Editing a nanobody against SecA

The target was preprotein translocase subunit SecA from Bacillaceae, possibly a single domain of it: MIVVHYIEKNVELLNQLLKNVPNEGDVIHIKGRKGTVLNVNPVNDKHVNVIVELEVIKKVQILAKDDKKRRR

The starting nanobody, numbered sequentially along its chain, was: QVQLQESGGGLVQPGGSLTLSCAASGYFEDISYFGWFRQAPGKENEGVAAIIVGDGSTTYADSVKGRFTISRDNAKDTVYLRMNSLKPEDTAIYYCASSHVVIVNRQEFEYWGQGTQVTVSS

All structures and effects on binding described here came from computational prediction, not laboratory measurement.

1. The first design made three edits to the nanobody: p.Phe28Thr in CDR1, and p.His100Asp and p.Arg106Leu in CDR3. The old residues had no assignable contacts, since the starting binder could not be placed reliably. Edited this way, the binder was predicted to bind far more strongly, and it became the parent. Leu106 rested on target Asn20, Asp100 grazed target Leu14, Gln16, His29 and Ile30, and Thr28 made no lasting contact. The CDR3 edits probably mattered most, though none was tried alone.

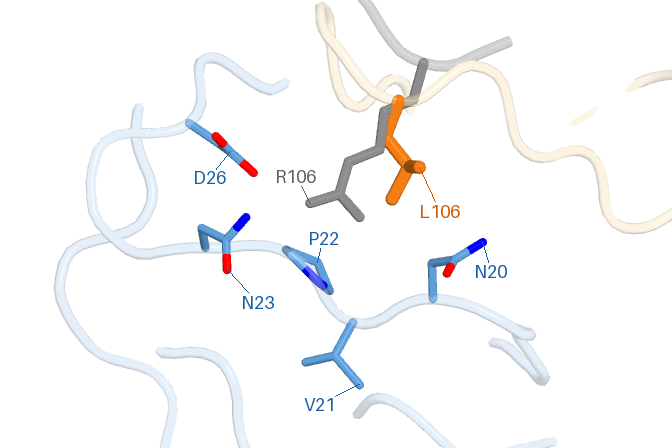
The edit p.Arg106Leu, with the old side chain gray, the new one orange, and target Asn20, Val21 and Pro22 among the residues in blue. In every panel, a dashed line is a polar contact in that particular model; a bond that most other predictions lack is treated as absent in the text.

2. Next came p.Ser32Tyr in CDR1, with p.Val104Arg and p.Glu110Pro in CDR3. Ser32 had brushed target residues 29 to 32, Val104 had paired backbones with target Val27, and Glu110 had hydrogen-bonded to target Gln16. Owing to these edits, the modelled complex weakened greatly. No dependable binding arrangement remained. Proline could not reproduce glutamate's side-chain hydrogen bonding, which was one possible cause.

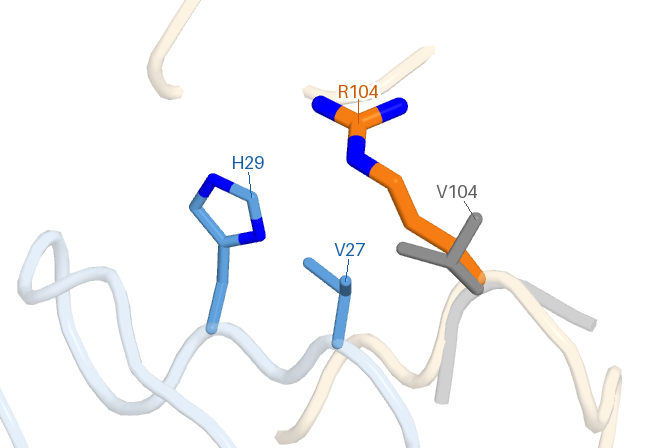
The edit p.Val104Arg beside target Val27 and His29.

3. This design combined p.Asp30Gly, p.Val101Lys and p.Leu106Gln. Asp30 in CDR1 had touched target Lys31, Val101 in CDR3 had nestled among target Tyr6, Leu14, Gln16 and Ile30, and Leu106 had met target Asn20. Due to these edits, the predicted interaction was severely undermined. The binder's position became uncertain, plausibly because lysine brought a charge into a mostly hydrophobic patch.

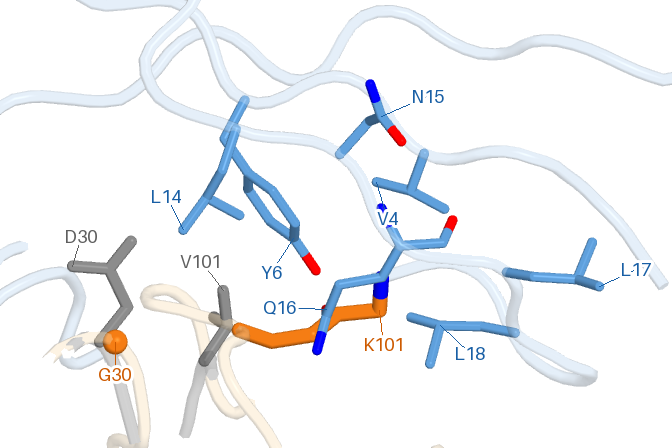
The edits p.Val101Lys and p.Asp30Gly overlaid on the parent's pose, with target Tyr6, Leu14 and Gln16.

4. The edits were p.Asp30Leu, p.Ile103Gln and p.Glu108Leu. Asp30 had lain against target Lys31, and Ile103 against target Pro22, Asp26 and Ile28. Glu108 had touched target Leu18 and hydrogen-bonded to the target backbone at Lys19 and Asn20. Grafting these edits onto the parent greatly loosened its computed grip. No clear pose emerged, perhaps because a packing residue had turned polar while a hydrogen-bonding one had turned greasy.

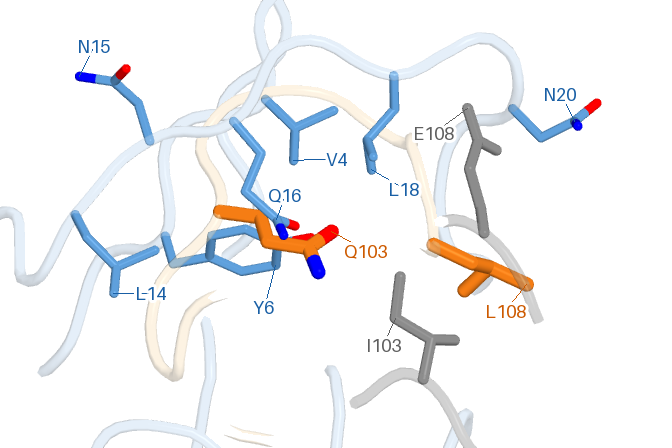
The edits p.Ile103Gln and p.Glu108Leu overlaid on the parent's pose, with target Tyr6, Leu18 and Asn20.

5. Within CDR3, p.Asp100Tyr, p.Leu106Val and p.Glu108Arg replaced a lightly contacting aspartate and two neighbors of target Asn20. With these edits, the binder was expected to bind far less strongly. It could not be placed with confidence. Arginine cannot accept hydrogen bonds from backbone amides as glutamate can, so the hold on the target loop may have suffered.

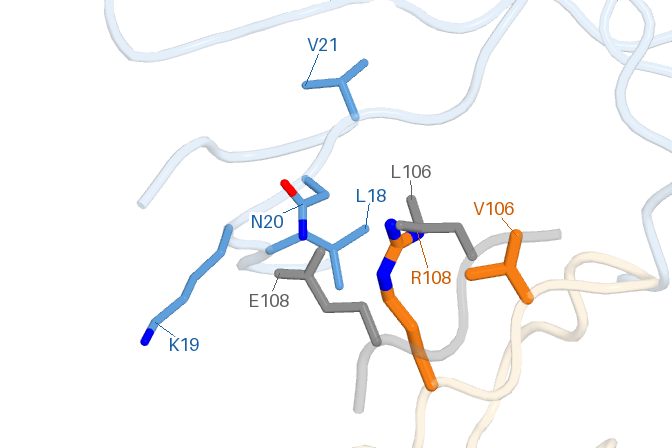
The edits p.Glu108Arg and p.Leu106Val with target Leu18 through Val21.

6. The edits p.Asp30Glu, p.Asp100Glu and p.Leu106Ile altered residues beside target Lys31, Gln16 and Asn20, respectively. Owing to the trio, the predicted complex weakened sharply. Its geometry was no longer well defined. Every charge was preserved, suggesting that length or branching mattered at one or more of these positions.

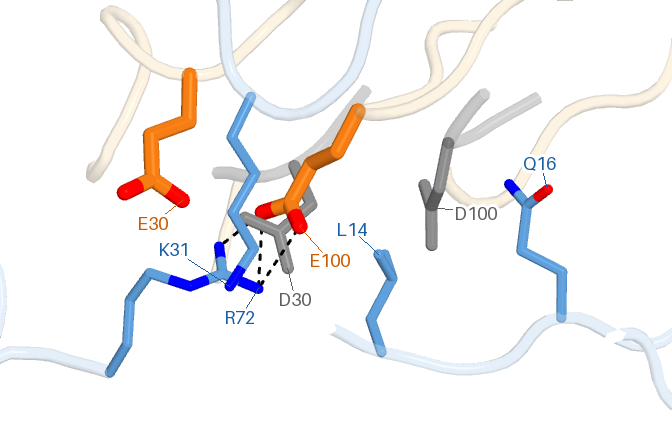
The edits p.Asp100Glu and p.Asp30Glu with target Leu14, Gln16 and Lys31.

7. Here p.Ser32Tyr was tried alone, where serine had skimmed target His29 through Gly32. Due to this edit, the modelled interaction was badly undermined. The binder found no convincing placement, probably because the ring needed more room than was available. This edit could by itself have accounted for the loss in design 2.

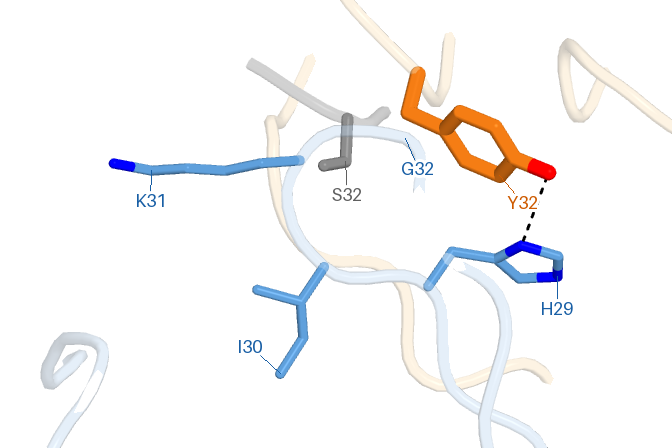
The edit p.Ser32Tyr beside target His29 through Gly32.

8. The single edit p.Val102Tyr changed a CDR3 residue that had leaned on target His29 and shared a backbone hydrogen bond with it. Grafting it onto the parent greatly improved the predicted grip, and it was carried forward. Tyr102 kept both interactions, while Val101 gained contact with target Ile28, Ile103 with target Tyr6, and Val104 with target Asp26. The aromatic ring may have seated the whole segment more snugly along the target strand.

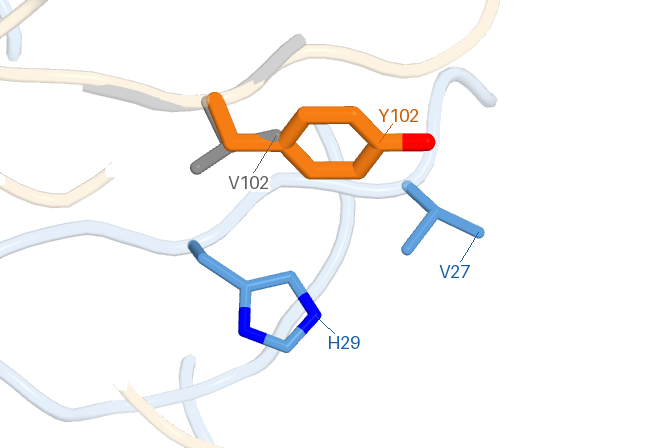
The edit p.Val102Tyr with target Val27 and His29.

9. The new parent received p.Asp55Glu in CDR2, along with p.Asp100Asn and p.Tyr102Arg. Both aspartates had grazed target His29, on which Tyr102 rested. So edited, the binder was predicted to bind much less strongly. Glu55 gained a hydrogen bond to target His29 and Arg102 kept the backbone pairing, but Val104 left target Asp26. Losing the ring or the charge of Asp100 may have outweighed the new bond.

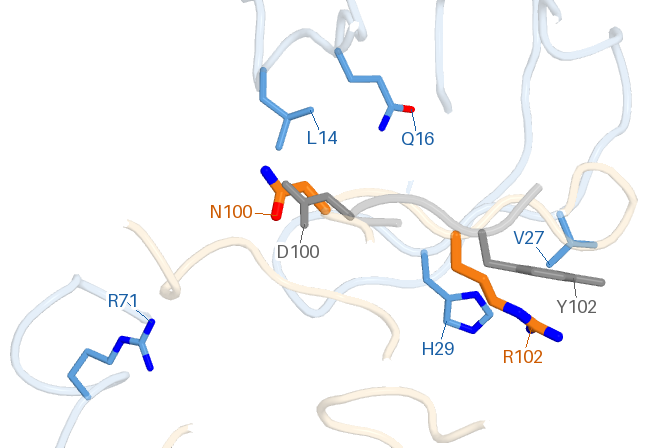
The edits p.Asp100Asn and p.Tyr102Arg with target Leu14, Val27 and His29.

10. The edit p.Gln107Gly removed a CDR3 side chain that had no persistent target contact. Owing to it, the computed complex weakened. Glycine made no lasting contact either, and Val104 lost its packing against target Asp26. Extra backbone flexibility may have unsettled the loop.

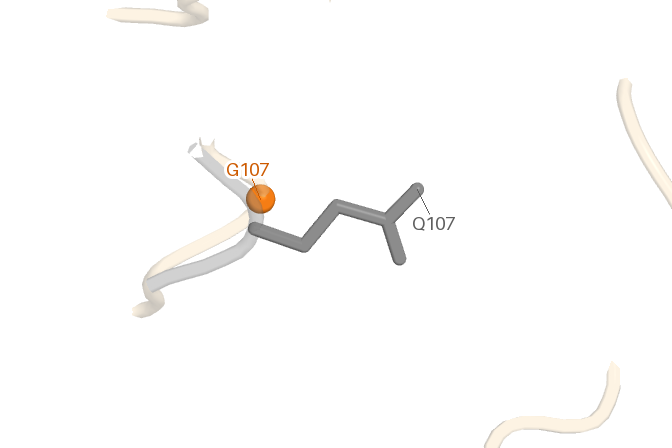
The edit p.Gln107Gly, with no target residue near enough to draw.

11. This design joined p.Asp55Ser, the reversion p.Tyr102Val and p.Leu106Val. The first two positions had bordered target His29, while Leu106 had covered target Asn20 and Pro22. Due to these edits, the predicted interaction was heavily undermined. Ser55 and Val106 lacked stable contacts, and although Val102 still paired with target His29, the neighboring contacts gained in design 8 vanished. That fitted a seating role for tyrosine, and Val106 was probably too short to reach.

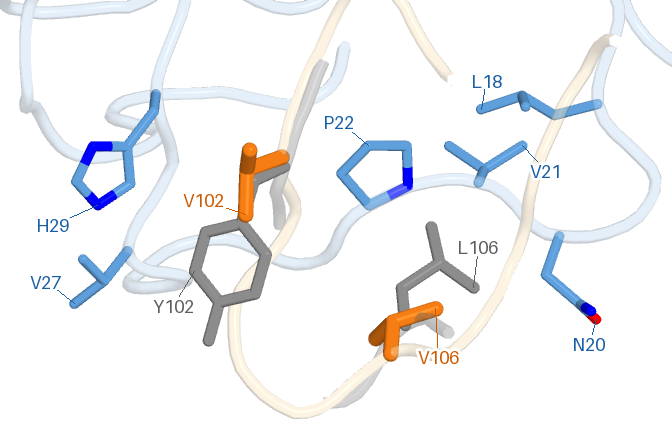
The edits p.Tyr102Val and p.Leu106Val with target Asn20, Pro22 and His29.

12. Next were p.Asp55Asn, p.Val101Ile and p.Ile103Ala. Asp55 had brushed target His29, and both Val101 and Ile103 had pressed against target Tyr6 and Ile28. Grafting the set onto the parent drastically loosened its modelled grip. No reliable pose survived. Isoleucine may have crowded one part of the hydrophobic patch while alanine left another unfilled.

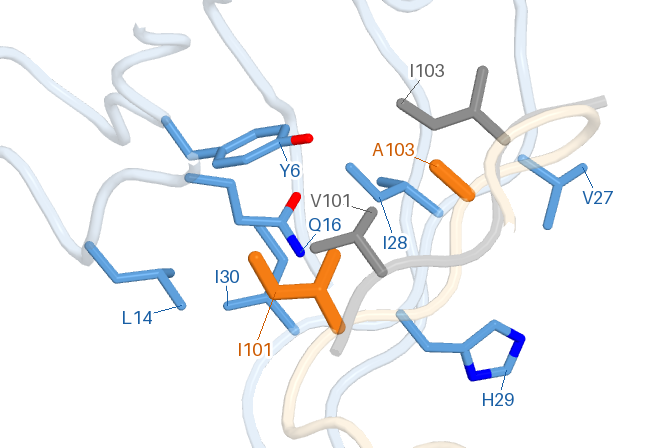
The edits p.Val101Ile and p.Ile103Ala with target Tyr6, Ile28 and Ile30.

13. The edits were p.Tyr27Asn, p.Ser32Asn and p.Tyr111Arg. In CDR1, Tyr27 had hydrogen-bonded to the backbone of target Arg71 and Ser32 had touched target His29, while Tyr111 in CDR3 had no regular target partner. With these changes, the binder was expected to bind far more weakly. Asn32 still touched target His29, but Asn27 and Arg111 made no lasting contact, and Val104 slipped from target Asp26. The lost hydrogen bond or added bulk at position 32 could have contributed.

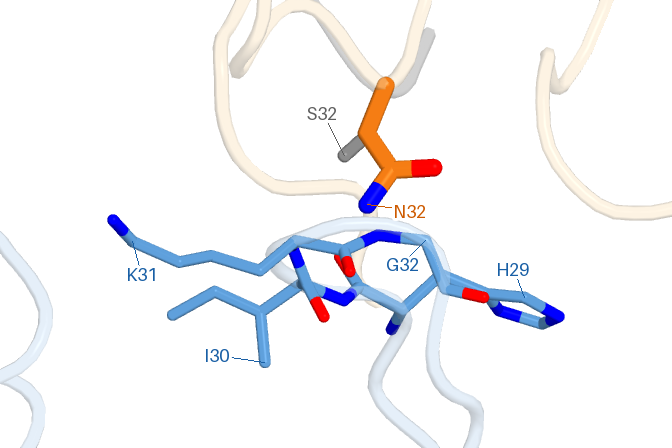
The edit p.Ser32Asn beside target His29 through Gly32.

14. The lone edit p.Tyr33Ala trimmed a CDR1 residue without sustained target contact. Owing to it, the predicted complex weakened greatly. Ala33 also stayed clear of the target. Ser32 and Asp100 gained hydrogen bonds to the target backbone around Lys31, but Ser99 lost its bond to target Gln16 and Val104 left target Asp26. The tyrosine may have propped up the binding loops from within the nanobody.

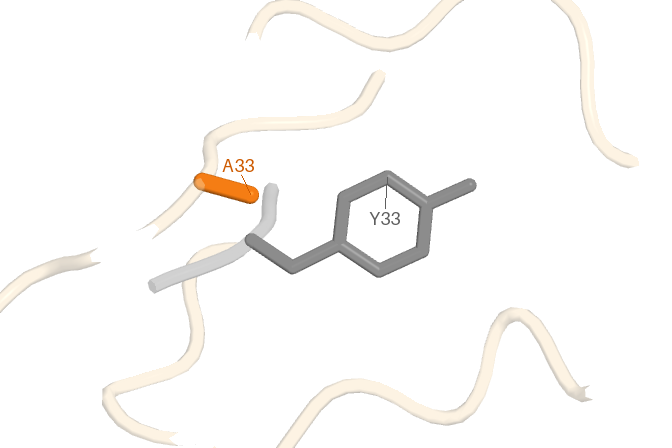
The edit p.Tyr33Ala, with no target residue within drawing range.

15. This design combined p.Gly54Leu in CDR2 with p.Val104Pro and p.Asn105Ser. Gly54 had lacked a stable contact, Val104 had touched target Asp26 and paired backbones with target Val27, and Asn105 had grazed target Asp26. Due to these edits, the computed interaction was reinforced, making this the parent. Leu54 lay against target His29, Gly32 and Lys34, and Ser105 hydrogen-bonded to target Asp26. Pro104 stayed on target Val27 without the backbone bond, while Ile52 lost target His29 and Ile103 lost target Tyr6. The new contacts, perhaps helped by a stiffer loop, apparently outweighed the losses.

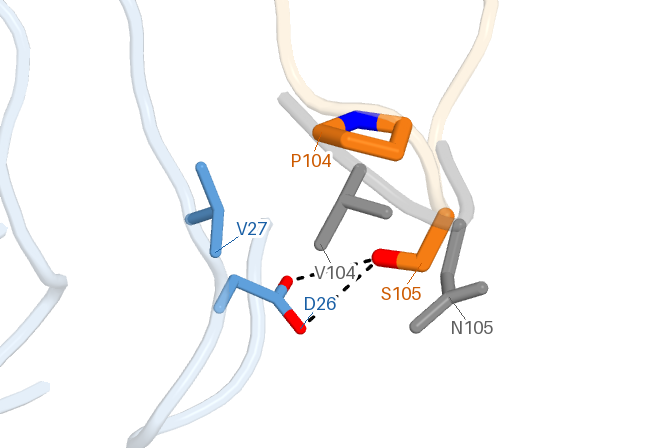
The edits p.Val104Pro and p.Asn105Ser with target Asp26 and Val27.

16. Then came p.Leu54Trp, p.Ile103Trp and p.Glu108Gln. Leu54 had spanned target His29, Gly32 and Lys34, Ile103 had met target Pro22, Asp26 and Ile28, and Glu108 had bonded to target Lys19 and Asn20. Grafting these edits onto the parent greatly loosened its predicted grip. Trp54 kept only target His29, Trp103 reached toward target Leu18, Asn20 and Val21, and Gln108 retained the hydrogen bonds. Ser105 lost its bond to target Asp26 and Leu106 lost target Val21, suggesting that added bulk displaced the loop, though the missing charge may also have mattered.

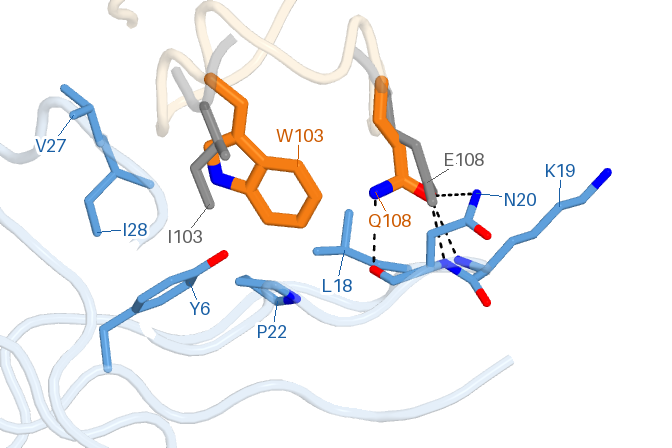
The edits p.Ile103Trp and p.Glu108Gln with target Leu18, Asn20, Pro22 and Ile28.

17. The edits were p.Asp55Thr, p.Leu106Pro and p.Glu110Leu. Asp55 had skimmed target His29, Leu106 had covered target Asn20 through Pro22, and Glu110 had bonded to target Gln16. Edited this way, the binder was predicted to bind far less strongly. Its placement became unreliable. Proline may have distorted the loop, and leucine's side chain offered target Gln16 no hydrogen bond.

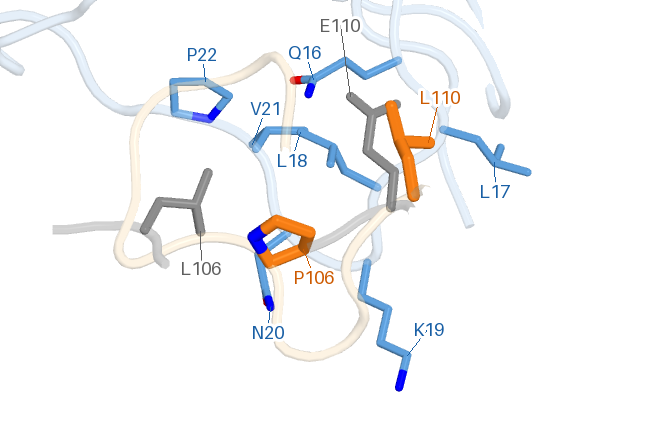
The edits p.Leu106Pro and p.Glu110Leu overlaid on the parent's pose, with target Gln16 through Pro22.

18. The single edit p.Ser105Arg replaced the serine bonded to target Asp26. After it, the modelled complex stayed about as stable as before, and the parent was retained. Arg105 formed a salt bridge with target Asp26 and a hydrogen bond to target Asn23, while Leu106 lost target Val21. That loss, or the cost of ordering a long side chain, may have offset the gains.

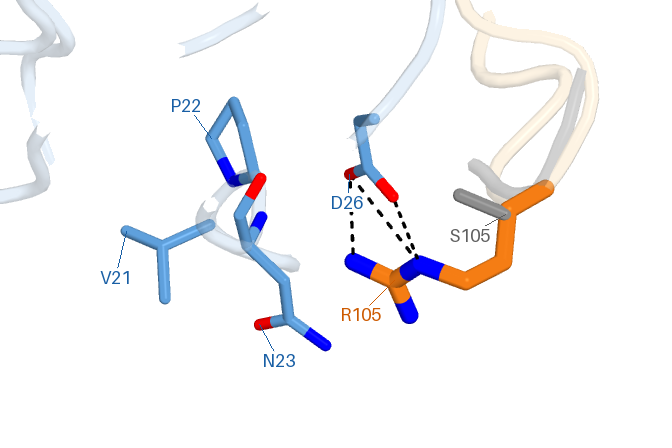
The edit p.Ser105Arg with target Val21, Asn23 and Asp26.

19. This design carried p.Ser32Lys, p.Asp100Ile and p.Ser105Val. Ser32 had bonded to the backbone of target His29, Asp100 had lightly touched target Leu14, Gln16, His29 and Ile30, and Ser105 had bonded to target Asp26. Due to these edits, the predicted interaction was severely undermined. No trustworthy pose remained, possibly because lysine crowded a tight spot or because hydrophobic side chains replaced useful polar ones.

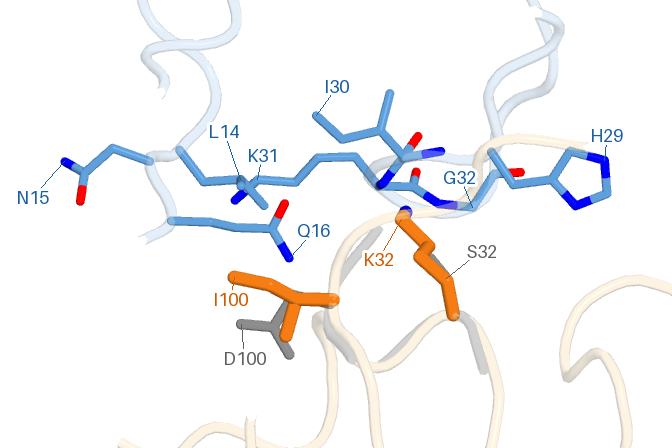
The edits p.Asp100Ile and p.Ser32Lys overlaid on the parent's pose, with target Gln16, His29 and Ile30.

The best overall was design 15, with a confidently modelled interface and far better predicted binding than the start. It carried p.Phe28Thr, p.Gly54Leu, p.His100Asp, p.Val102Tyr, p.Val104Pro, p.Asn105Ser and p.Arg106Leu.

Its sequence was: QVQLQESGGGLVQPGGSLTLSCAASGYTEDISYFGWFRQAPGKENEGVAAIIVLDGSTTYADSVKGRFTISRDNAKDTVYLRMNSLKPEDTAIYYCASSDVYIPSLQEFEYWGQGTQVTVSS

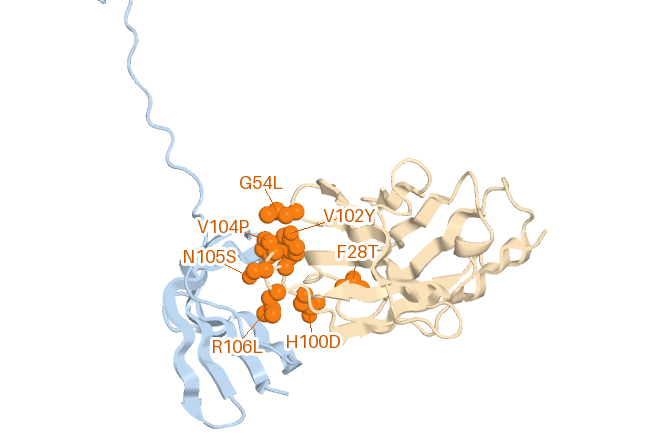
The final complex, with the target pale blue, the binder pale orange and side chains that differ from the start as orange spheres.

The predictions favored a binder that laid CDR3 along the target strand from Asp26 to Ile30. That meant modest hydrophobic side chains, Val101 and Ile103, around target Ile28, and an aromatic Tyr102 on target His29, the only gain traced to a single edit. Leu106 and Glu108 held the target loop around Asn20, Ser99 and Glu110 hydrogen-bonded to target Gln16, and either serine or arginine at position 105 suited target Asp26. Leu54 and Pro104 added packing, while Asp30 formed a salt bridge with target Lys31.

The predictions also favored keeping the binder's small Ser32 and its Asp100, along with Tyr33 and Gln107, which mattered without lasting target contact. With less certainty, since these edits came in groups, they argued against a charge at binder position 101, a much larger, smaller or polar residue at 103, and replacing Leu106, Glu108 or Glu110.